# Fitting a nanobody to a four-helix bundle

A phenylalanine near the N-terminus sits among aromatic and aliphatic neighbours on one face of the target, a four-helix bundle protein from a Bacteroidota bacterium. The binder is a 118-residue nanobody. All structures and binding effects here are predicted by computation rather than measured.

Target sequence: MQNQHFISWTETFTQNIMLSTFRTDGNHVERFIHDKLNDSVIYLNKICKKMHESETISGFYNLLCVYVQETKNCLYWYERSLDYELADLNNSRILLNQGKSMLSVLEATLKVINLQEKIN

Starting binder: QVQLVESGGGLVQPGGSLRLSCAASGFTFGRYILNWYRQVPGQGLEWVTSITPSGIPDYADSVKGRFTVSRDNPKSTVSLQMNSLKPEDTGVYYCMALNVSWKFSFHWGQGTQVTVSS

In silico complex, binder last:
């Protein structure tokens, strides 16, 4: 793996998800799934910007909690998009593993910050 | 230049032990959270353990009681003692240094292979 900021890792992940999705003129369910995924990607990128601007560990922690939940939401709607053939199956395993890897790092970071805060 | 170099991997029988080490250079080691992750080819990264700058560890449920993480800040090293190894512990083990700030960045090593097999 290369050295990188987590924010840029996440921005690449969301870009790759959106590149894998098809435009839809589908039924109401397909449109709903597409819109939920799109909204999740937009919100995740907004949270990335706010986290980068944090000036306190408490503010960073609160935004990180939101970021973890929204990453889970993004993966949920990406999986629904695959189920409804609204996203390309090629490289879907790679993208899912990237999202799971991001969650693993984020959740461990939350736990460690919690542990460090109790001592400080 | 930032470097993290893992060592100590190898082939071991189930029930055996290994000790991994990670040597760091090019950054202020004592201010970073140090982490171990592992990966089986074709799967995502799995968090194994973390240790705070002050030496407080945390472990994944799958390794609690079998693995012990430690750090030596003056020597810029983090170590992972792995006991009672199982075939499911097989994978490439990565050391990771995490800077928890508004920059939120991390550095990875290249990994060391651990194989637990009869």
């Amino acid at each position: 793996m290369q050295n990188q900021h987590f924010i840029s890792w996440t921005e690449t992940f969301t870009q790759n998800i959106m590149l894998s999705t098809f435009r839809t003129d589908g039924n109401h369910v397909e449109r709903f799934i597409h819109d939920k995924l799109n909204d999740s990607v937009i919100y995740l990128n907004k949270i990335c910007k706010k986290m980068h601007e944090s000036e306190t560990i408490s503010g960073f922690y609160n935004l990180l909690c939101v970021y973890v939940q929204e990453t889970k939401n993004c993966l949920y709607w990406y999986e629904r998009s695959l189920d409804y053939e609204l996203a390309d199956l090629n490289n879907s395993r790679i993208l899912l593993n990237q999202g799971k890897s991001m969650l693993s790092v984020l959740e461990a970071t939350l736990k460690v910050i919690n542990l460090q805060e109790k001592i400080n | 230049q930032v470097q993290l170099v893992e060592s100590g991997g190898g082939l071991v029988q189930p029930g055996g032990s290994l000790r991994l080490s990670c040597a760091a250079s090019g950054f202020t080691f004592g201010r970073y959270i140090l982490n171990w992750y592992r990966q089986v080819p074709g799967q995502g990264l799995e968090w194994v353990t973390s240790i705070t700058p002050s030496g407080i560890p945390d472990y994944a449920d799958s390794v609690k009681g079998r693995f012990t993480v430690s750090r030596d800040n003056p020597k810029s090293t983090v170590s992972l003692q792995m006991n009672s190894l199982k075939p499911e512990d097989t994978g490439v083990y990565y050391c990771m240094a995490l800077n928890v700030s508004w920059k939120f960045s991390f550095h990875w090593g290249q990994g060391t292979q651990v194989t637990v097999s009869s």

Numbering runs sequentially along each chain, without an antibody scheme. Initially, the binder's CDR3 loop covers target F6, W9 and F60, its framework lies along target S101 to K111, and CDR1 and CDR2 reach farther along that helix. Each mutant is built from, and compared with, the incumbent, the best design so far.

## CDR3 and the aromatic patch

Binder S105 has no stable contact, while its neighbour F106 rests on target H5, F6 and W9. After S105Y/F106M, how does the binder compare with the starting design?

Result: It is predicted to bind better and becomes the incumbent. M106 keeps target F6 and W9, and Y105 grazes target N3 and Q4. A flexible methionine may fit more easily, but either substitution could be responsible.

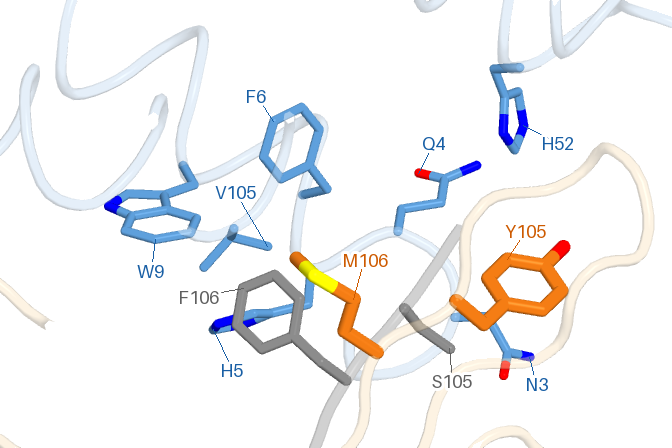
S105Y/F106M beside target N3 to F6 and W9, with old side chains gray, new ones orange and target residues blue. Only one of the repeated predictions is pictured each time, with dashes for its possible hydrogen bonds; the text counts only contacts that most of the models share.

Binder D58, in CDR2, forms a salt bridge with target K111 and touches L115. Binder F104 nestles among target F6, M51, F60, L106 and T109, while binder Y105 makes only glancing contact. In which direction does D58R/F104L/Y105T push binding?

Result: Downward, in the prediction. The salt bridge disappears, L104 misses target M51 and L106, and T105 has no lasting partner. Both the charge reversal and the smaller side chains may contribute.

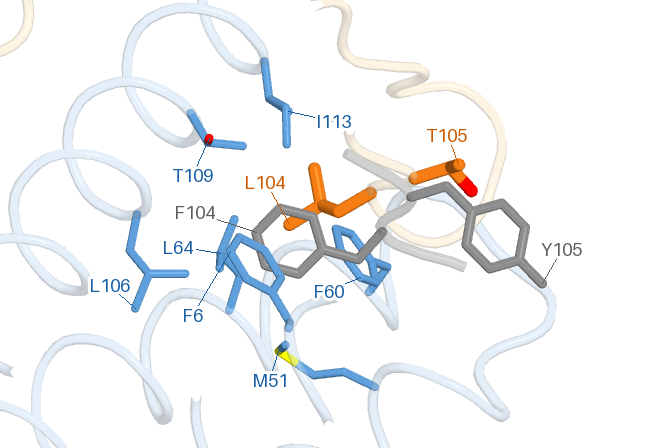
F104L/Y105T with target F6, M51, F60, L106 and T109.

Binder T52, in CDR2, brushes target V112, L115 and Q116. Does T52N/F104I/Y105L, which also replaces those two CDR3 rings, reduce affinity?

Result: Yes, predicted affinity falls. I104 retains only target F60, while binder N52 and L105 make faint contacts. A poorly filled hydrophobic patch is a plausible cause, though not an isolated one.

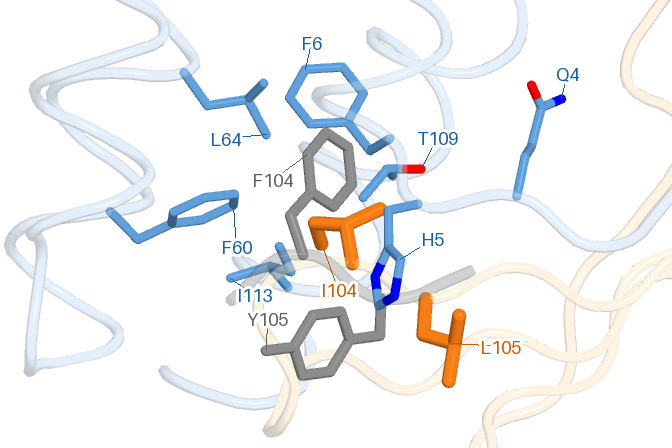
F104I/Y105L with target Q4, H5, F6 and F60.

Binder L34 in CDR1 and W102 in CDR3 have no steady target partners, and Y105 skims target N3 and Q4. How is binding affected by L34M/W102R/Y105T?

Result: Negatively, as modelled. None of the new residues holds a contact, and binder F104 loses target M51, suggesting an indirect effect on loop shape.

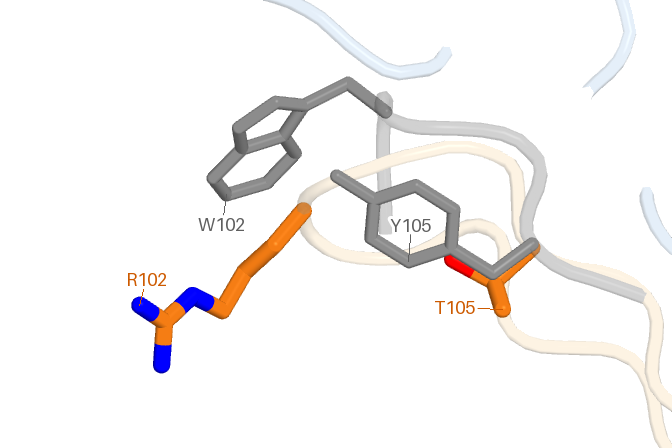
W102R/Y105T, with the old binder laid onto the new pose.

Y105F removes only the hydroxyl from the binder ring that skims target N3 and Q4. Would you expect it to help the binder engage?

Result: No, predicted engagement is about the same, and the incumbent stays. F105 settles against target N3, Q4 and H5, so the hydroxyl seems dispensable.

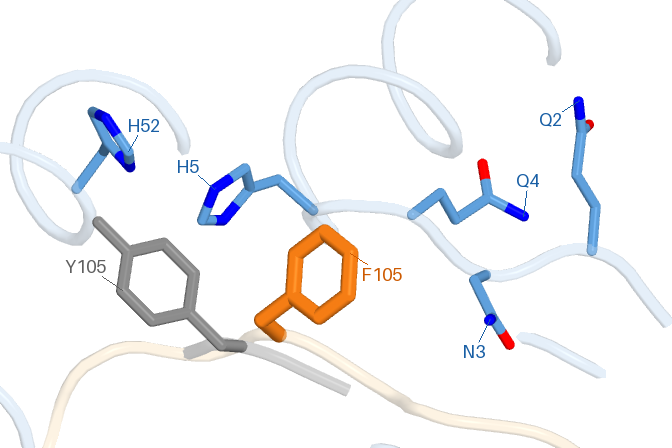
Y105F beside target N3, Q4 and H5.

Binder W102 is bulky but has no regular contact with the target. Following W102S, how does the mutant compare with the incumbent?

Result: It is predicted to bind comparably and is not kept. S102 grazes target H5, and binder G44 gains a backbone hydrogen bond to target N97. The tryptophan probably adds little to the interface.

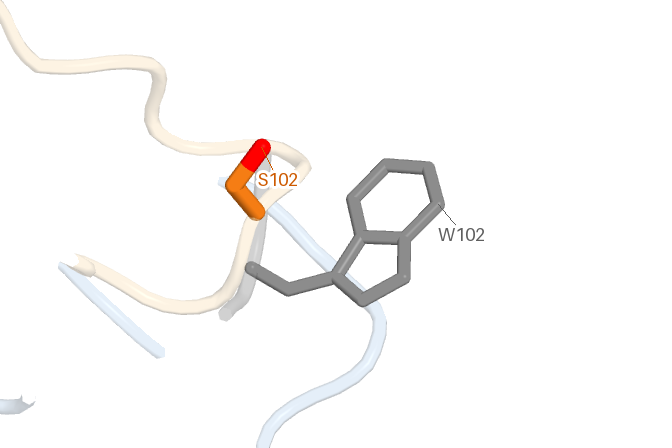
W102S, with the old binder superimposed on the new pose.

## The loops along the helical face

Binder I56, in CDR2, touches target I119. In CDR3, V100 meets target I57 and I113, and M106 meets target F6 and W9. In which direction does I56K/V100I/M106L push binding?

Result: Upward, by prediction, and all three substitutions carry forward. K56 lies against target L115, and I100 adds target F60. Binder L106 adds target V105 and a hydrogen bond between its backbone and that of target Q4. Snugger hydrophobic packing may explain the gain, which belongs to the set as a whole.

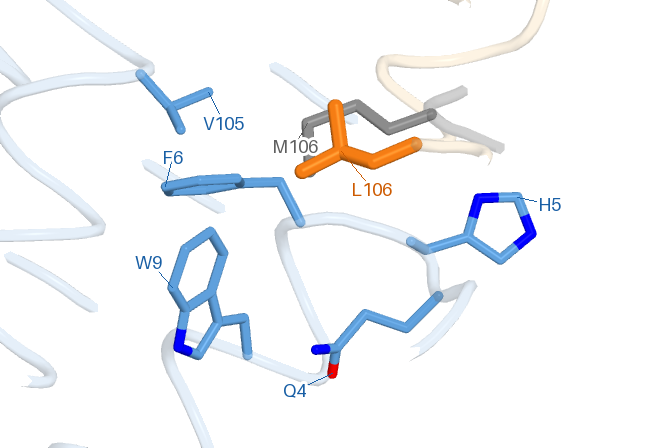
M106L with target Q4, F6, W9 and V105.

In this incumbent, binder Y105 lies fully against target N3, Q4 and H5. Does Y105F now reduce affinity?

Result: No, computed affinity is about level, and tyrosine stays. Phenylalanine keeps the same partners, suggesting that the ring does the work.

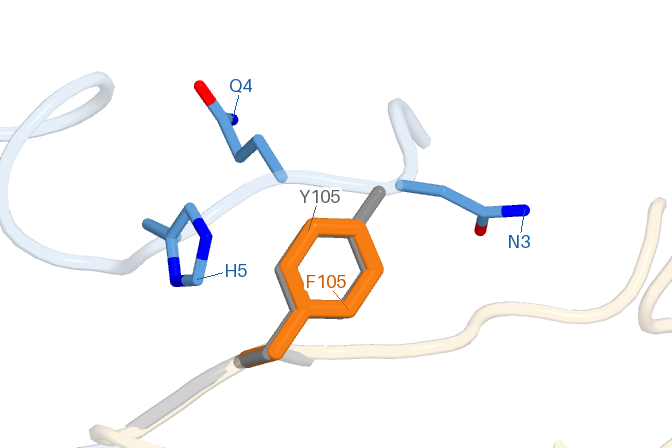
Y105F against target N3, Q4 and H5.

Binder I33, in CDR1, rests on target V112, and binder Y105 covers target N3 to H5. How is binding affected by I33T/Y105L?

Result: Very negatively, in the model. T33 keeps target V112 and adds a hydrogen bond to Q116, but binder L105 holds only target H5. Binder F104 also loses a backbone hydrogen bond to target F6, and binder L106 leaves target V105. New polar contacts apparently cannot offset a loosened CDR3.

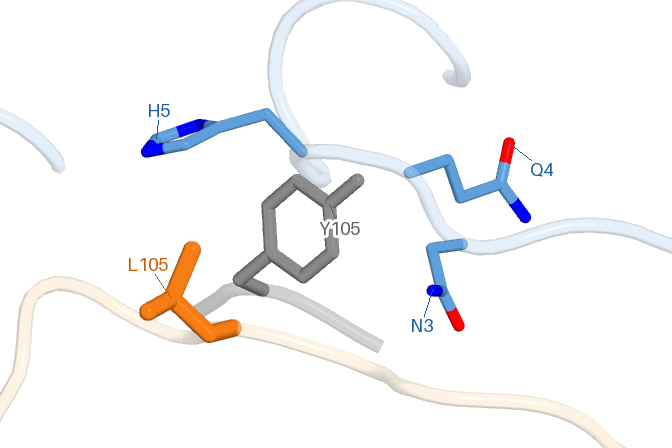
Y105L beside target N3, Q4 and H5.

Binder K103, in CDR3, leans on target H52 and hydrogen-bonds to its backbone, while binder I33 sits on target V112. Would you expect I33Q/K103Y to help engagement?

Result: No, it is predicted to hinder it severely. No reliable bound arrangement emerges, so contacts cannot explain the loss.

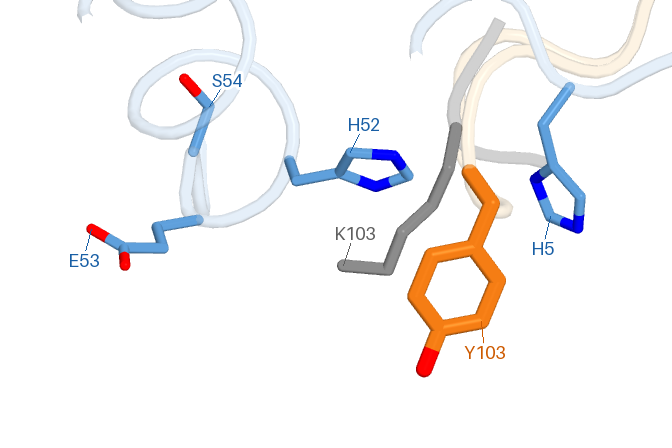
K103Y with target H5, H52, E53 and S54.

Binder I33 and K56 touch target V112 and L115 respectively, and binder I100 touches target I57, F60 and I113. Following I33Q/K56Q/I100W, how does the mutant compare?

Result: It is predicted to bind worse. The glutamines keep their predecessors' partners. W100 leaves target F60 and spreads to V112, Q116 and E117, while binder L98 loses target T109. The tryptophan may be too large to sit where isoleucine does.

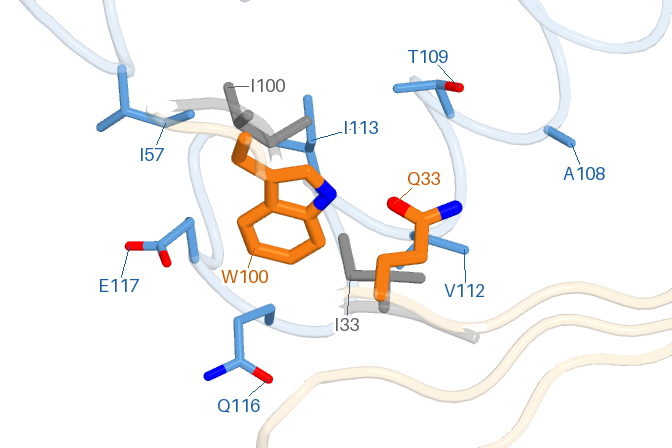
I33Q/I100W with target I57, V112, I113, Q116 and E117.

I100N puts a polar amide in place of the binder side chain touching target I57, F60 and I113. In which direction does it push binding?

Result: Sharply downward, as computed. N100 trades those contacts for a hydrogen bond to target Q116, and binder L106 loses target F6. One exposed hydrogen bond probably repays little of the lost hydrophobic burial.

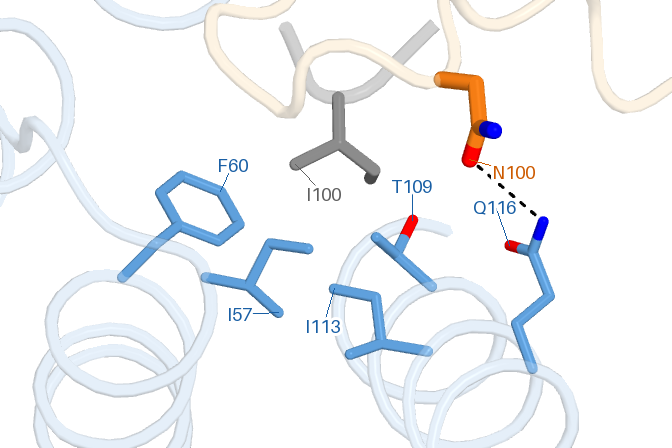
I100N with target I57, F60, I113 and Q116.

## CDR2 and the target's C-terminal helix

Binder T52 lies against target L115 and Q116, binder D58 pairs with target K111, and binder Y105 covers target N3 to H5. Does T52S/D58H/Y105F reduce affinity?

Result: Yes, predicted affinity drops greatly. H58 touches target L115 without a salt bridge, S52 only grazes target Q116, and F105 disengages. The whole binder shifts and sheds framework contacts. Since Y105F alone is neutral, the CDR2 substitutions or the combination are the likelier cause.

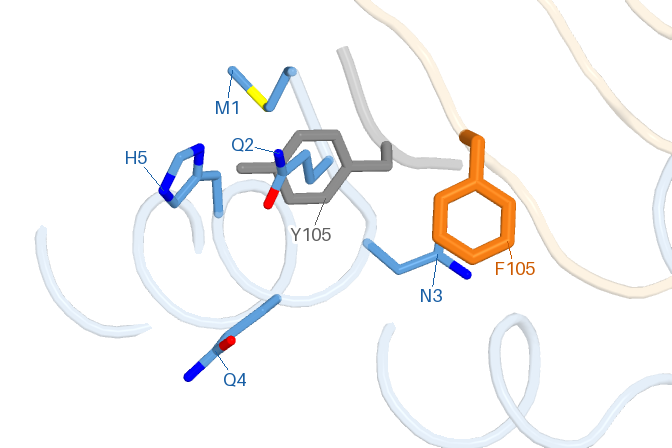
Y105F with target M1 through H5.

D58I replaces the binder's salt-bridge partner for target K111 with a branched hydrocarbon. How is binding affected?

Result: Positively, in the prediction, and this mutant becomes the incumbent. I58 presses against target K111 and L115. Lysine has a long nonpolar stem, and covering it may be worth more than a charge pair that competes with water. The earlier arginine and histidine reach only L115, though both come with other substitutions.

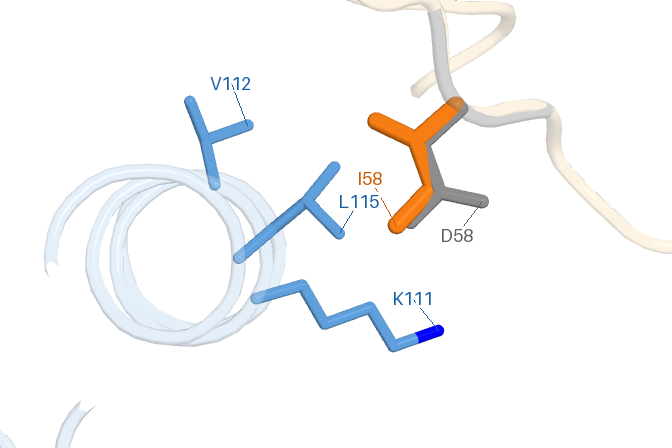
D58I with target K111, V112 and L115.

Binder I33 still meets target V112, binder P57 brushes target L115, and binder I100 now only grazes target I57. Would you expect I33L/P57G/I100T to help engagement?

Result: No, it is expected to hinder it. L33 keeps target V112, but binder G57 and T100 have no stable contacts. Glycine may loosen CDR2, and threonine offers less nonpolar surface, but these small contact changes leave the cause uncertain.

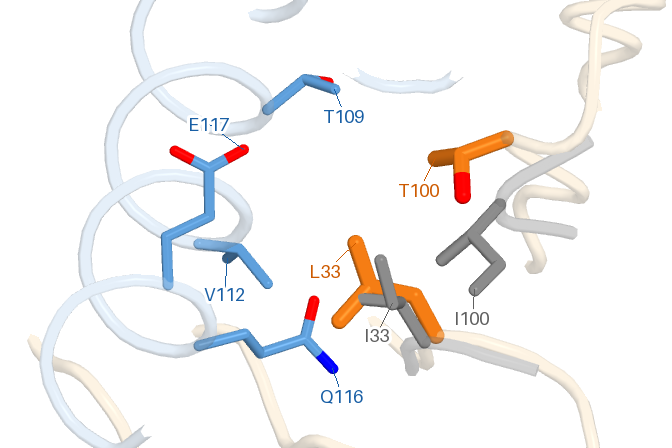
I33L/I100T with target T109, V112, Q116 and E117.

## CDR3 and the target's N-terminus

The ring of binder Y105 spans target N3, Q4 and H5. Following Y105Q, how does the mutant compare with the incumbent?

Result: It is predicted to bind worse. Q105 retains only target H5, binder K103 loses its backbone hydrogen bond to that histidine, and binder L106 leaves target V105. A flat ring seems to brace the neighbouring residues better than a flexible amide.

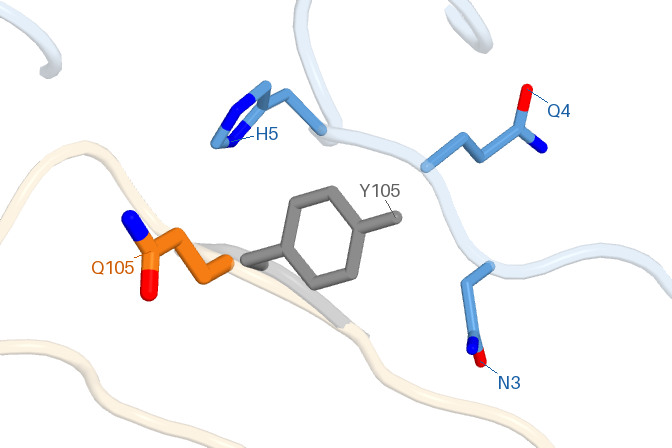
Y105Q beside target N3, Q4 and H5.

Binder F104 contacts target F6, M51, F60, L106 and T109, and pairs its backbone with that of F6. In which direction does F104T push binding?

Result: Downward, as modelled. T104 merely brushes target Q4 to F6, and the backbone bond is gone. Threonine is probably too small and polar for this patch, consistent with the contacts lost by leucine and isoleucine.

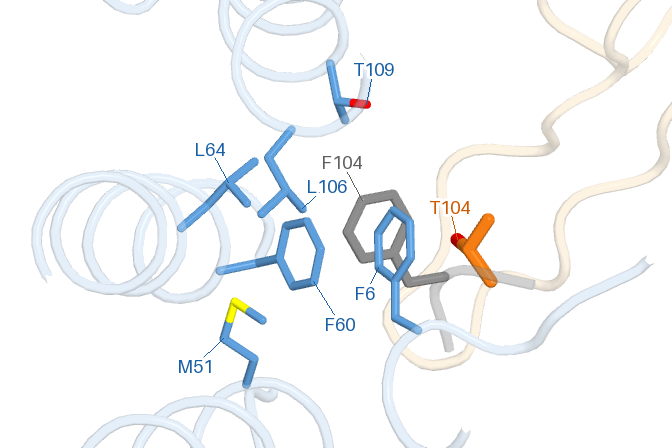
F104T with target F6, M51, F60, L106 and T109.

Binder T52 lightly touches target V112 and Q116. Binder L106 fits against target F6, W9 and V105 and bonds to the backbone of Q4. Does T52R/L106G reduce affinity?

Result: Yes, the predicted loss is large. R52 lies across target V112, L115 and Q116, but G106 keeps only the backbone bond, and binder F104 loses its own bond to target F6. Removing the leucine likely leaves a cavity, though arginine may share the blame.

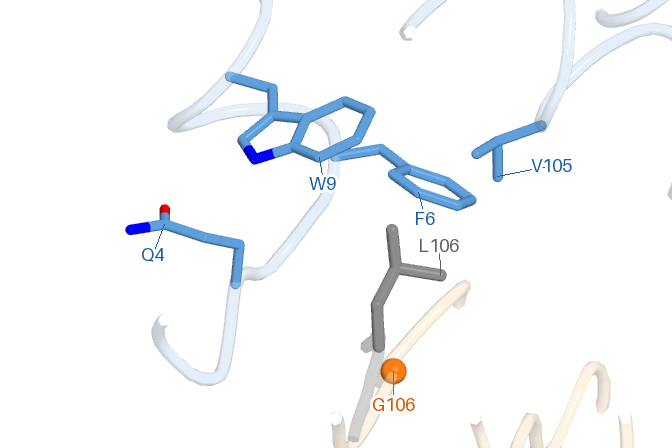
L106G with target Q4, F6, W9 and V105.

## The whole interface

The best design carries I56K/D58I/V100I/S105Y/F106L. It is predicted to bind far better than the start, with a confidently modelled interface.

Final binder: QVQLVESGGGLVQPGGSLRLSCAASGFTFGRYILNWYRQVPGQGLEWVTSITPSGKPIYADSVKGRFTVSRDNPKSTVSLQMNSLKPEDTGVYYCMALNISWKFYLHWGQGTQVTVSS

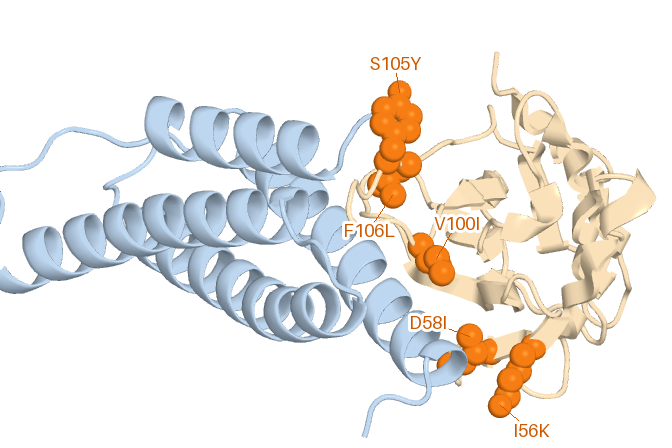
The final complex, with the target pale blue, the binder pale orange and side chains that differ from the start as orange spheres.

The predictions favor a binder whose CDR3 covers the hydrophobic surface around target F6 and pairs its backbone with the target's N-terminal segment. That means phenylalanine at binder position 104, tyrosine or phenylalanine at 105, and a medium-sized nonpolar residue such as isoleucine at 100. Leucine at 106 and isoleucine at 33 also appear suitable, though neither position is tested alone.

In CDR2, the predictions favor isoleucine at 58, against target K111 and L115, over the original salt bridge. Binder framework residues Y37, L45, W47 and W108 supply further packing and are never varied, while position 102 tolerates serine.

They disfavor losing the ring at binder position 104 or 105, placing a polar residue at 100 and, less certainly, putting tryptophan at 100 or glycine at 106. Against this target, a new hydrogen bond is a poor predicted trade for well-fitted hydrophobic packing.